Interviewer: The target is the bacterial small ribosomal subunit protein bS20, and the binder is an antibody Fv.

Target sequence: MRNRMNKSKMKTVIHKLDEAVAAGSSDEAKEALRKAISVVAKTASKGTIHKKNASRKISRLTKRVNAMTAAA

Starting design: VH: QVKLVQSGAEVKKPGASVKVSCKASGYNITYYFMAWVRQAPGQGLEWIGEIYPRNGETNYAQKFQGRATMTADTSTSTVYMELSSLRSEDTAVYYCARDRLIRRLMDVWGQGTTVTVSS VL: DIQMTQSPSSLSASVGDRVTITCQASQDIDDELNWYQQKPGKAPKLLIYYADTLESGVPSRFSGSGSGTDYTFTISSLQPEDIATYYCQQSESDSLTFGGGTKVEIK

A model of the two together, with the target as the first chain:
């Protein structure tokens, strides 16, 4: 199912971001953030998830990376 | 090791306020939201709200808007939840829990603080 | 707020039995559904997130499935240590809500 594939891509990019943050790698976390934002925004534009849900995810992803990189 | 340690049990009269603390160790509290969840005796879990300690941003469940106040002191790695105008139905165990930011799930929980409201 | 209707409220089963718990959301929650285990006197423990993903360290006998408004939690072979109350929780909206819980006991 197309929606299941789109959600699976989103889960993968969010997982990679979690790994980069856990590893403490600022460069990897910033790159993972860029990819995650792109995938989440595309998933919402396809109607797979609600637009407000996507906005919350993007905001929270950004908060996570900003807090980590500010501490560096 | 990530750990959340809460303040001790409280006994209050109707109309009073209670302030519960939650001290975090093993991680930087500015990286995550902190959620508060309560459980009345024999009942299920009820989300009260959350705070983002980095900037003090809060989000409360509608039921608690105006009664719950969450604050954070990042210098002591401690988050607080105050509930005002207590009623007997506020008798519950109150938990703090780390919100794993992106997925909004609570992956680390405090031990709970029993608040008893009785006349 | 999104209501989460969890069924059954309690069940009793034998060791080795397959146990199934359901949650129904009042609206589509986009797989934003987590499952928690709570043993008596203890804080809840996260088992499954995003409907079907096991948290690290959680035994593989636990699984989740579903989409839209209907979600299922399964214990493939019930063990004595699985005595607990299980809760679903949605995270699609700004306010998080839990199901009413399912108390699981061993016969």
């Amino acid at each position: 199912m197309r929606n299941r594939m789109n959600k699976s891509k989103m889960k993968t990019v969010i997982h990679k971001l979690d790994e980069a943050v856990a590893a403490g790698s600022s460069d990897e976390a910033k790159e993972a953030l860029r990819k995650a934002i792109s995938v989440v925004a595309k998933t919402a534009s396809k109607g797979t998830i609600h637009k407000k849900n996507a906005s919350r995810k993007i905001s929270r992803l950004t908060k996570r990376v900003n807090a980590m990189t500010a501490a560096a | 090791q990530v750990k959340l340690v809460q303040s001790g049990a409280e006994v209050k009269k109707p109309g009073a306020s209670v302030k519960v603390s939650c001290k975090a160790s093993g991680y930087n509290i500015t990286y995550y939201f902190m959620a508060w969840v309560r459980q009345a005796p024999g009942q299920g879990l009820e989300w009260i709200g959350e705070i983002y300690p980095r900037n003090g941003e809060t989000n409360y469940a509608q039921k608690f808007q105006g009664r719950a106040t969450m604050t954070a002191d990042t210098s002591t790695s401690t988050v607080y939840m105050e509930l005002s105008s207590l009623r007997s139905e506020d008798t519950a165990v109150y938990y703090c829990a780390r919100d794993r930011l992106i997925r909004r799930l609570m992956d680390v929980w405090g031990q709970g603080t029993t608040v008893t409201v009785s006349s | 707020d999104i209501q989460m209707t969890q069924s059954p409220s309690s069940l009793s089963a034998s060791v080795g039995d397959r146990v199934t718990i359901t949650c129904q959301a009042s609206q589509d929650i986009d797989d934003e559904l987590n499952w928690y285990q709570q043993k008596p006197g203890k804080a809840p423990k996260l088992l499954i997130y995003y409907a079907d993903t096991l948290e690290s360290g959680v035994p593989s006998r636990f699984s989740g499935s579903g989409s839209g408004t209907d979600y299922t939690f399964t214990i493939s072979s019930l063990q004595p240590e699985d005595i607990a109350t299980y809760y679903c929780q949605q995270s699609e909206s700004d306010s998080l809500t839990f199901g009413g819980g399912t108390k699981v006991e061993i016969k």

How does this design sit?

Designer: It lies along helices rich in lysine and arginine. Numbering is sequential along each chain, and residues without a VH or VL label are the target's. In CDR-H3, VH Leu101 rests against Arg60, Lys63 and Arg64, VH Ile102 meets Ile14, Leu17 and Leu61, and VH Arg103 pairs with Asp18. Acidic VL residues form salt bridges with Lys7, Lys11, Arg56 and Lys57. All structures and binding effects here are computed, with nothing made or measured. Each trial is compared with the template, the best design so far.

Interviewer: The first trial puts tyrosine in place of VH Arg54, glutamate in place of VH Leu101 and VH Arg104, and asparagine in place of VH Arg103. What happens?

Designer: Computed binding goes down. VH Glu104 turns a like-charge encounter with Arg56 and Arg60 into salt bridges, but VH Glu101 loses leucine's close fit, and VH Asn103 trades the Asp18 salt bridge for a hydrogen bond to Lys57. VH Tyr54 adds Ala70 contact. The losses may outweigh the gains, though no mutation is isolated.

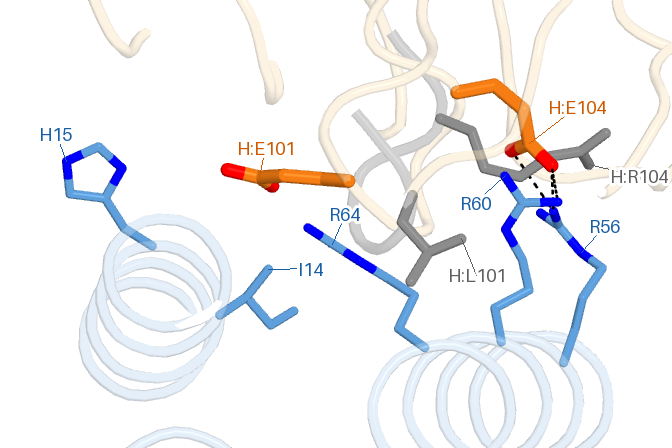
Glutamates in place of VH Leu101 and VH Arg104 near Arg56, Arg60 and Arg64, with old side chains gray, new ones orange and target residues blue. Each close-up shows one of several predicted models, with close polar atoms joined by dashes; the text counts only contacts that most of the models share.

Interviewer: And glycine in place of VH Leu101, alone?

Designer: It is a poorer predicted binder. Leucine lies against Arg60, Lys63 and Arg64, whereas glycine only grazes Arg64. The pose shifts, and VH Tyr31 leaves Ala67, Met68 and Ala71. Leucine probably steadies the loop against the greasy stems of those basic side chains.

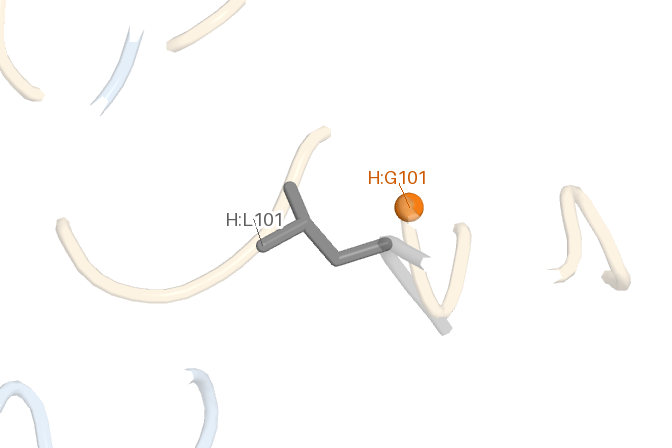
Glycine in place of VH Leu101, with the old binder laid onto the new pose.

Interviewer: What about glutamate in place of VL Asp94?

Designer: The prediction is about level. The longer side chain keeps the charge but loses the Arg56 salt bridge, suggesting that this pairing contributes little.

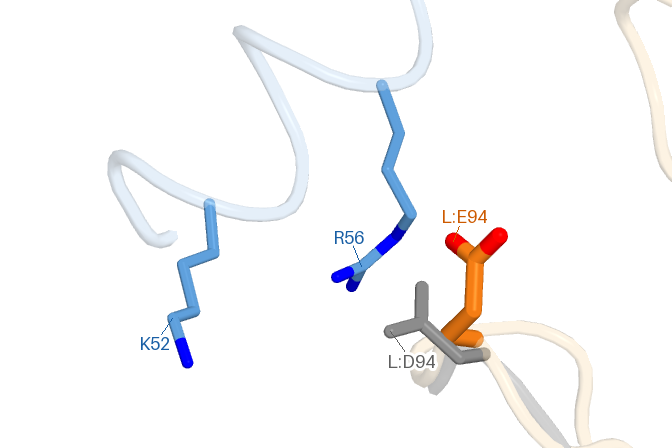
Glutamate in place of VL Asp94, with Lys52 and Arg56.

Interviewer: Next come asparagine in place of VH Ile102 and VH Arg103, glutamine in place of VL Asp31, and lysine in place of VL Ser93.

Designer: That comes out behind in the prediction. VH Asn102 leaves the hydrophobic patch, the salt bridges to Asp18 and Lys7 disappear, and VL Lys93 finds no lasting partner. Any of these could contribute.

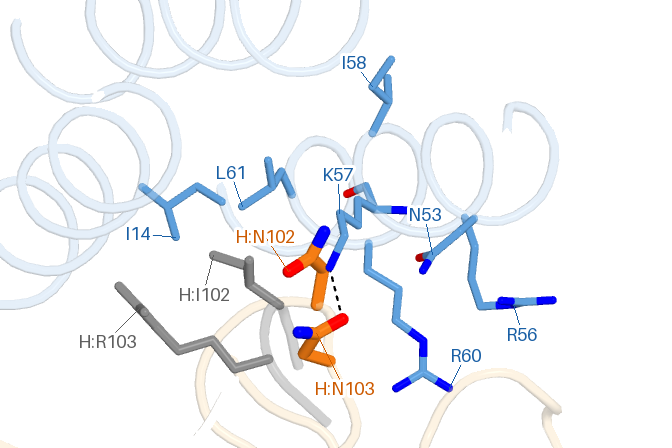
Asparagines in place of VH Ile102 and VH Arg103, with target residues including Ile14, Arg60 and Leu61.

Interviewer: What does serine in place of VH Ile102 do?

Designer: Computed binding stays about the same. Contact with Ile14, Leu17 and Leu61 gives way to a hydrogen bond with Asp18. The patch has a polar edge, where a small hydroxyl apparently makes up for the lost packing.

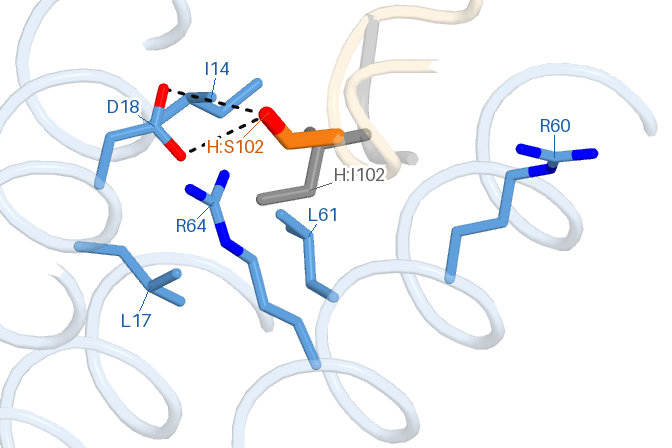
Serine in place of VH Ile102, with Ile14, Leu17, Asp18 and Leu61 among the residues drawn.

Interviewer: And tryptophan in place of VL Asp94?

Designer: It is expected to be a much weaker binder, with no reliable placement on the target. Since glutamate loses the Arg56 salt bridge harmlessly, the bulky, rigid ring is the likelier problem.

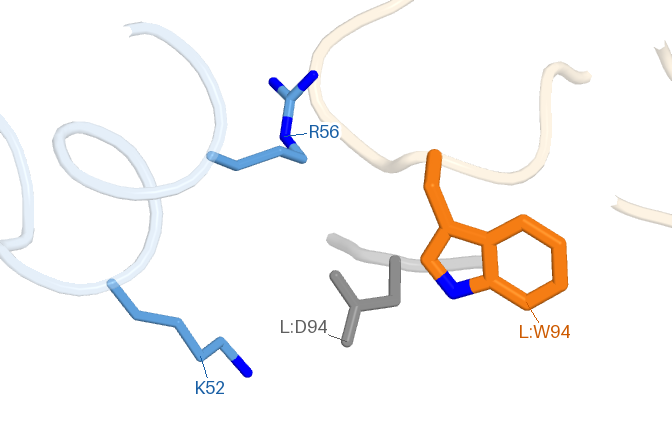
Tryptophan in place of VL Asp94, with Lys52 and Arg56.

Interviewer: How about arginine in place of VL Asp94?

Designer: The prediction hardly moves. The salt bridge goes, and the arginine only brushes Arg56. This position seems to accept either charge, perhaps because a flexible polar side chain can turn toward water.

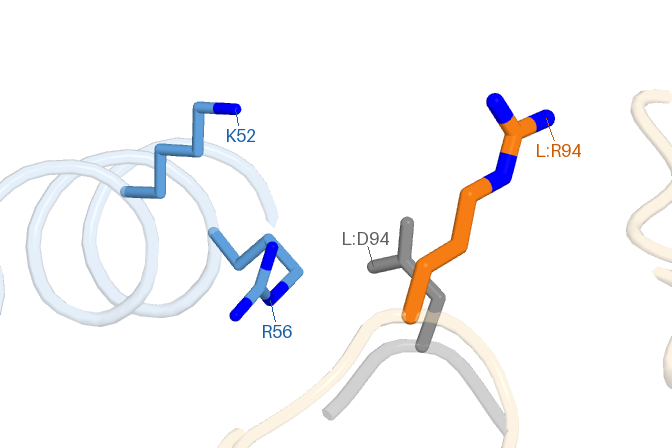
Arginine in place of VL Asp94, with Lys52 and Arg56.

Interviewer: Now take aspartate in place of VH Phe33, tyrosine in place of VH Glu50, glutamate in place of VH Leu101, and glutamine in place of VL Asp52.

Designer: Computed binding goes down sharply. With no dependable pose, the new contacts are unknown. The mutations remove hydrophobic cover from Arg60 and Lys63 along with acidic partners for Arg60 and Lys11, which may be too much together.

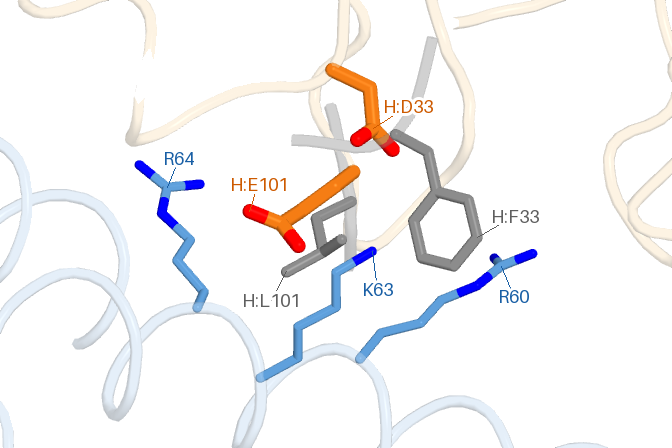
Glutamate in place of VH Leu101 and aspartate in place of VH Phe33, with Arg60, Lys63 and Arg64.

Interviewer: What of methionine in place of VH Leu101, glycine in place of VH Arg104, histidine in place of VL Tyr50, and alanine in place of VL Asp94?

Designer: This is a far poorer predicted binder, and its position is uncertain. In the template, the replaced residues touch Arg60 and its neighbors, Lys11 and Arg56. Glycine might also loosen CDR-H3, but the effects cannot be separated.

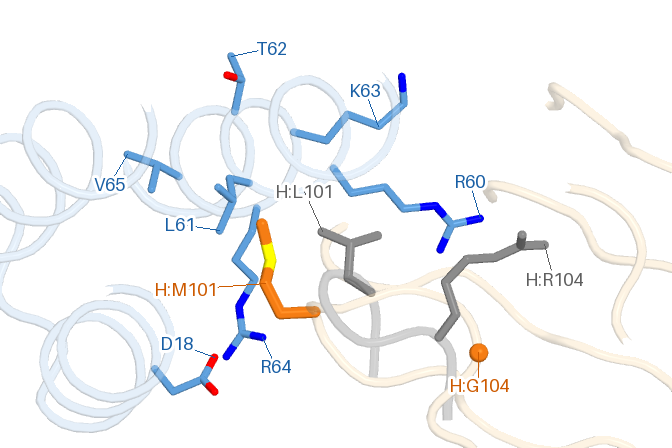
Methionine in place of VH Leu101 and glycine in place of VH Arg104, laid onto the earlier pose near Arg60, Lys63 and Arg64.

Interviewer: And arginine in place of VL Tyr50?

Designer: It comes out far behind in the prediction, without a trustworthy pose. Tyrosine rests against Lys11, so arginine would bring positive charge to an already positive surface. Repulsion is a plausible cause.

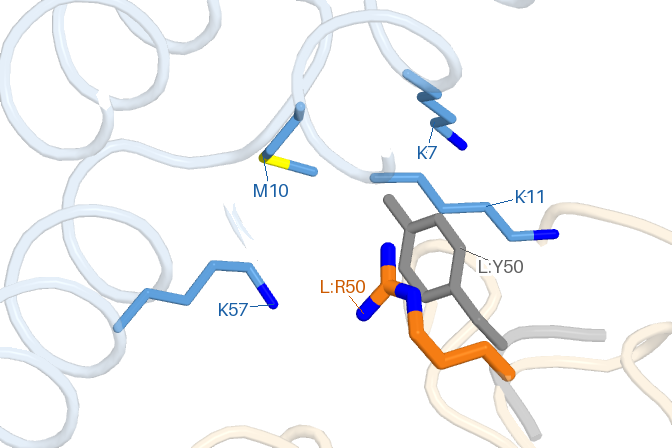
Arginine in place of VL Tyr50, with Lys7, Met10, Lys11 and Lys57.

Interviewer: What about methionine in place of VL Glu92?

Designer: It is expected to be a stronger binder, and becomes the template. Glutamate's hydrogen bond to His50 gives way to packing against His50 and Asn53, while the backbone hydrogen bond to Arg56 stays. An uncharged side chain may cover this spot at less cost in shed water. VH Arg103 meanwhile loses its Asp18 salt bridge.

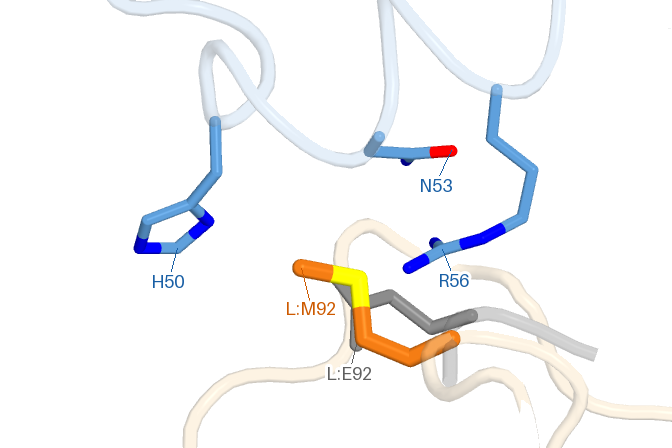
Methionine in place of VL Glu92, with His50, Asn53 and Arg56.

Interviewer: Then come glycine in place of VH Tyr31, phenylalanine in place of VH Ile102, aspartate in place of VL Glu32, and glutamate in place of VL Met92.

Designer: Computed binding goes down steeply. VH Phe102 reaches more of the target, and VL Asp32 keeps the Lys57 salt bridge. However, VH Gly31 gives up the packing against Ala67 and Met68, and VL Glu92 undoes the previous gain. Broader contact at one position evidently does not carry the set.

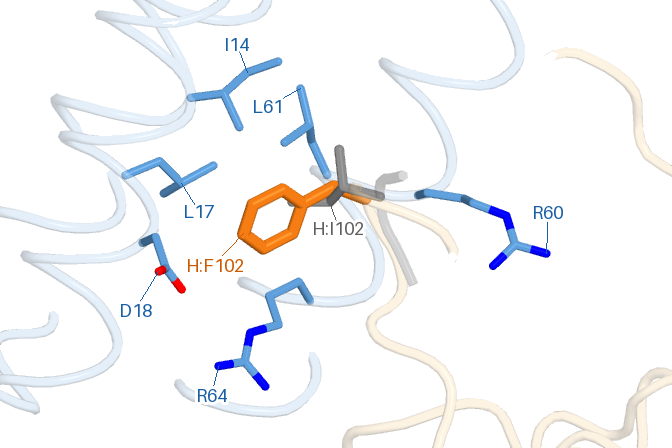
Phenylalanine in place of VH Ile102, with Ile14, Asp18, Arg60, Leu61 and Arg64 among the residues drawn.

Interviewer: How does glycine in place of VH Arg103 fare?

Designer: It is a much poorer predicted binder. In this template the arginine only skims Lys11 and Ile14, so its direct contacts do not explain the drop. VH Leu101 loses its backbone hydrogen bond to Arg60 and VH Ile102 leaves Leu61, suggesting that glycine unsettles the loop.

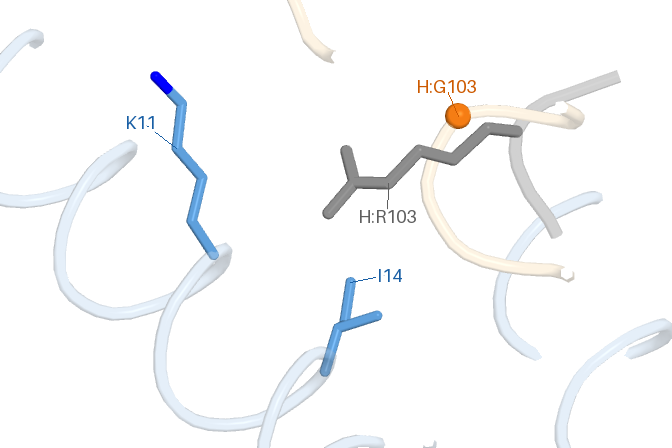
Glycine in place of VH Arg103, with Lys11 and Ile14.

Interviewer: Consider arginine in place of VH Tyr31, lysine in place of VH Arg54, tryptophan in place of VL Asp28, and asparagine in place of VL Asp30.

Designer: The combination falls far behind in the prediction. VL Asn30 abandons the hydrogen bonds to His50 and Asn53 and touches Lys7 instead. VL Trp28 and VH Lys54 make no lasting contact, and VH Arg31 loses Met68. Both ends of the interface seem to loosen.

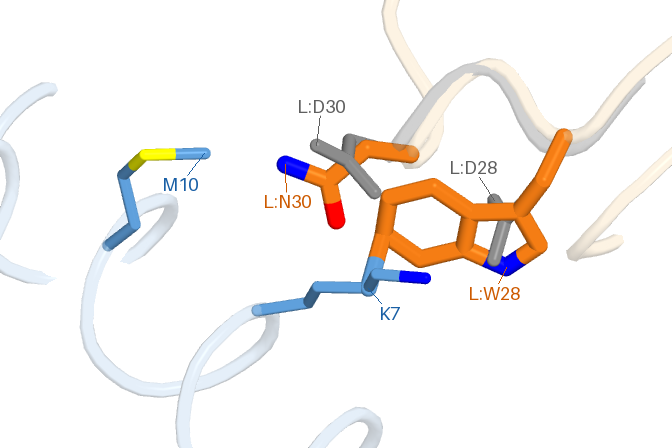
Asparagine in place of VL Asp30 and tryptophan in place of VL Asp28, with Lys7 and Met10.

Interviewer: And threonine in place of VH Arg100?

Designer: Computed binding goes up, so this is the new template. Neither residue touches the target steadily, leaving the cause unclear. VH Arg103 regains Asp18, while VH Phe33 and VH Glu50 let go of Arg60. Shedding a positive charge near a basic target may help.

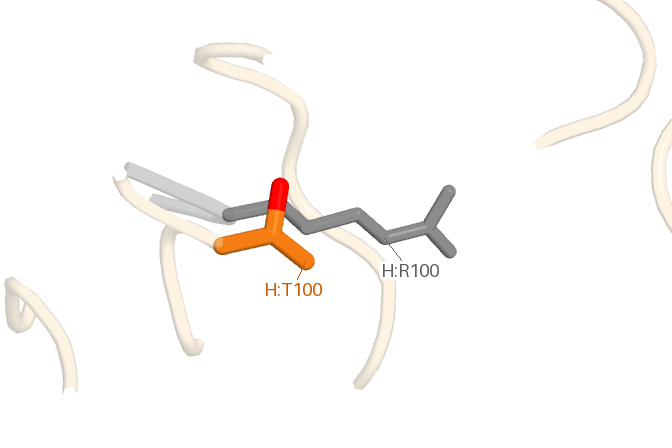
Threonine in place of VH Arg100.

Interviewer: What follows from phenylalanine in place of VH Tyr32, leucine in place of VH Asp99, glutamine in place of VL Thr53, and tyrosine in place of VL Met92?

Designer: This comes out ahead in the prediction and becomes the template. The pose shifts, taking VH Tyr31 from Arg64, Ala67 and Met68 to Ala22, Ala23 and Gly24, and VH Phe32 gains contact with Ala22. VL Tyr92 leaves His50, hydrogen bonds to Asn53, lies against Arg56 and adds a backbone bond to Arg60. VL Gln53 touches Lys11 without threonine's hydrogen bond, and VH Leu99 has no steady partner. The credit belongs to the set.

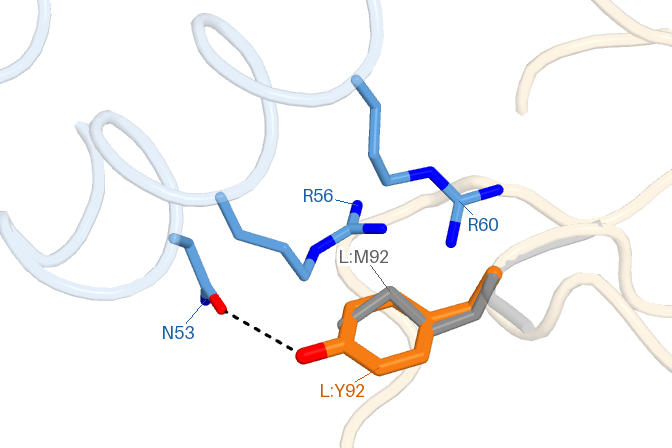
Tyrosine in place of VL Met92, with Asn53, Arg56 and Arg60.

Interviewer: And isoleucine in place of VL Tyr50?

Designer: Predicted binding is essentially unchanged, so the template stays. Isoleucine keeps the packing and backbone hydrogen bond at Lys11 but loses Ile14, which VH Arg103 picks up. In this pose, a ring seems unnecessary.

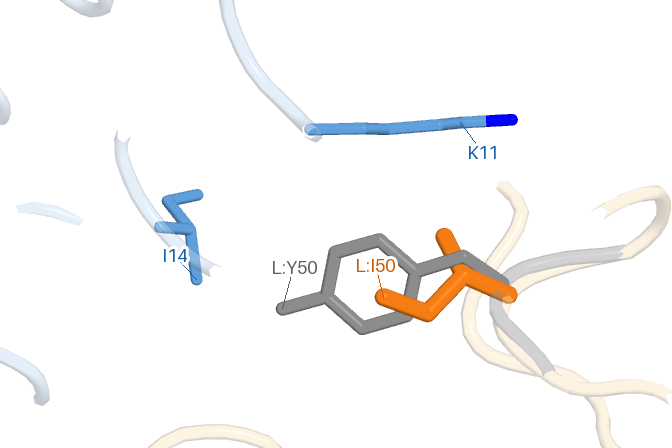
Isoleucine in place of VL Tyr50, with Lys11 and Ile14.

Interviewer: Which design is best overall?

Designer: The current template, which has a confidently modelled interface and is expected to be a far stronger binder than the start. It carries VH Phe32, VH Leu99, VH Thr100, VL Gln53 and VL Tyr92.

Final design: VH: QVKLVQSGAEVKKPGASVKVSCKASGYNITYFFMAWVRQAPGQGLEWIGEIYPRNGETNYAQKFQGRATMTADTSTSTVYMELSSLRSEDTAVYYCARLTLIRRLMDVWGQGTTVTVSS VL: DIQMTQSPSSLSASVGDRVTITCQASQDIDDELNWYQQKPGKAPKLLIYYADQLESGVPSRFSGSGSGTDYTFTISSLQPEDIATYYCQQSYSDSLTFGGGTKVEIK

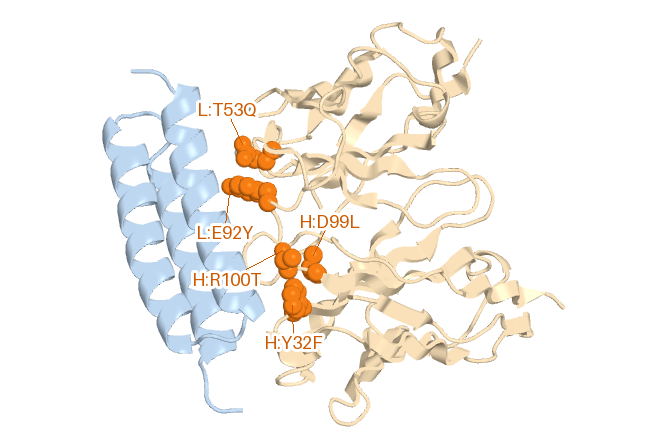
The final complex, with the target pale blue, the binder pale orange and side chains that differ from the start as orange spheres.

Interviewer: What does this target want from a binder?

Designer: The predictions favor hydrophobic and polar contacts from CDR-H3, flanked by acidic VL loops. In the final pose, VH Leu101 and VH Ile102 cover Leu17, Val21 and Met68 between them, while VH Thr100 and VH Arg103 bond to Asp18. The rings of VH Tyr31 and VH Phe32 lie over Ala22. VL Asp30, VL Asp31, VL Glu32 and VL Asp52 supply negative charge for Lys7, Lys11, Arg56 and Lys57, though their individual worth is unresolved.

Uncharged side chains are favored at VH position 100, at VL position 92 beside Asn53, and at VL position 50 against Lys11. In the starting pose, VH position 102 also accepts serine, and VL position 94 takes either charge. The predictions argue against glycine at VH position 101 or 103, tryptophan at VL position 94, and arginine at VL position 50.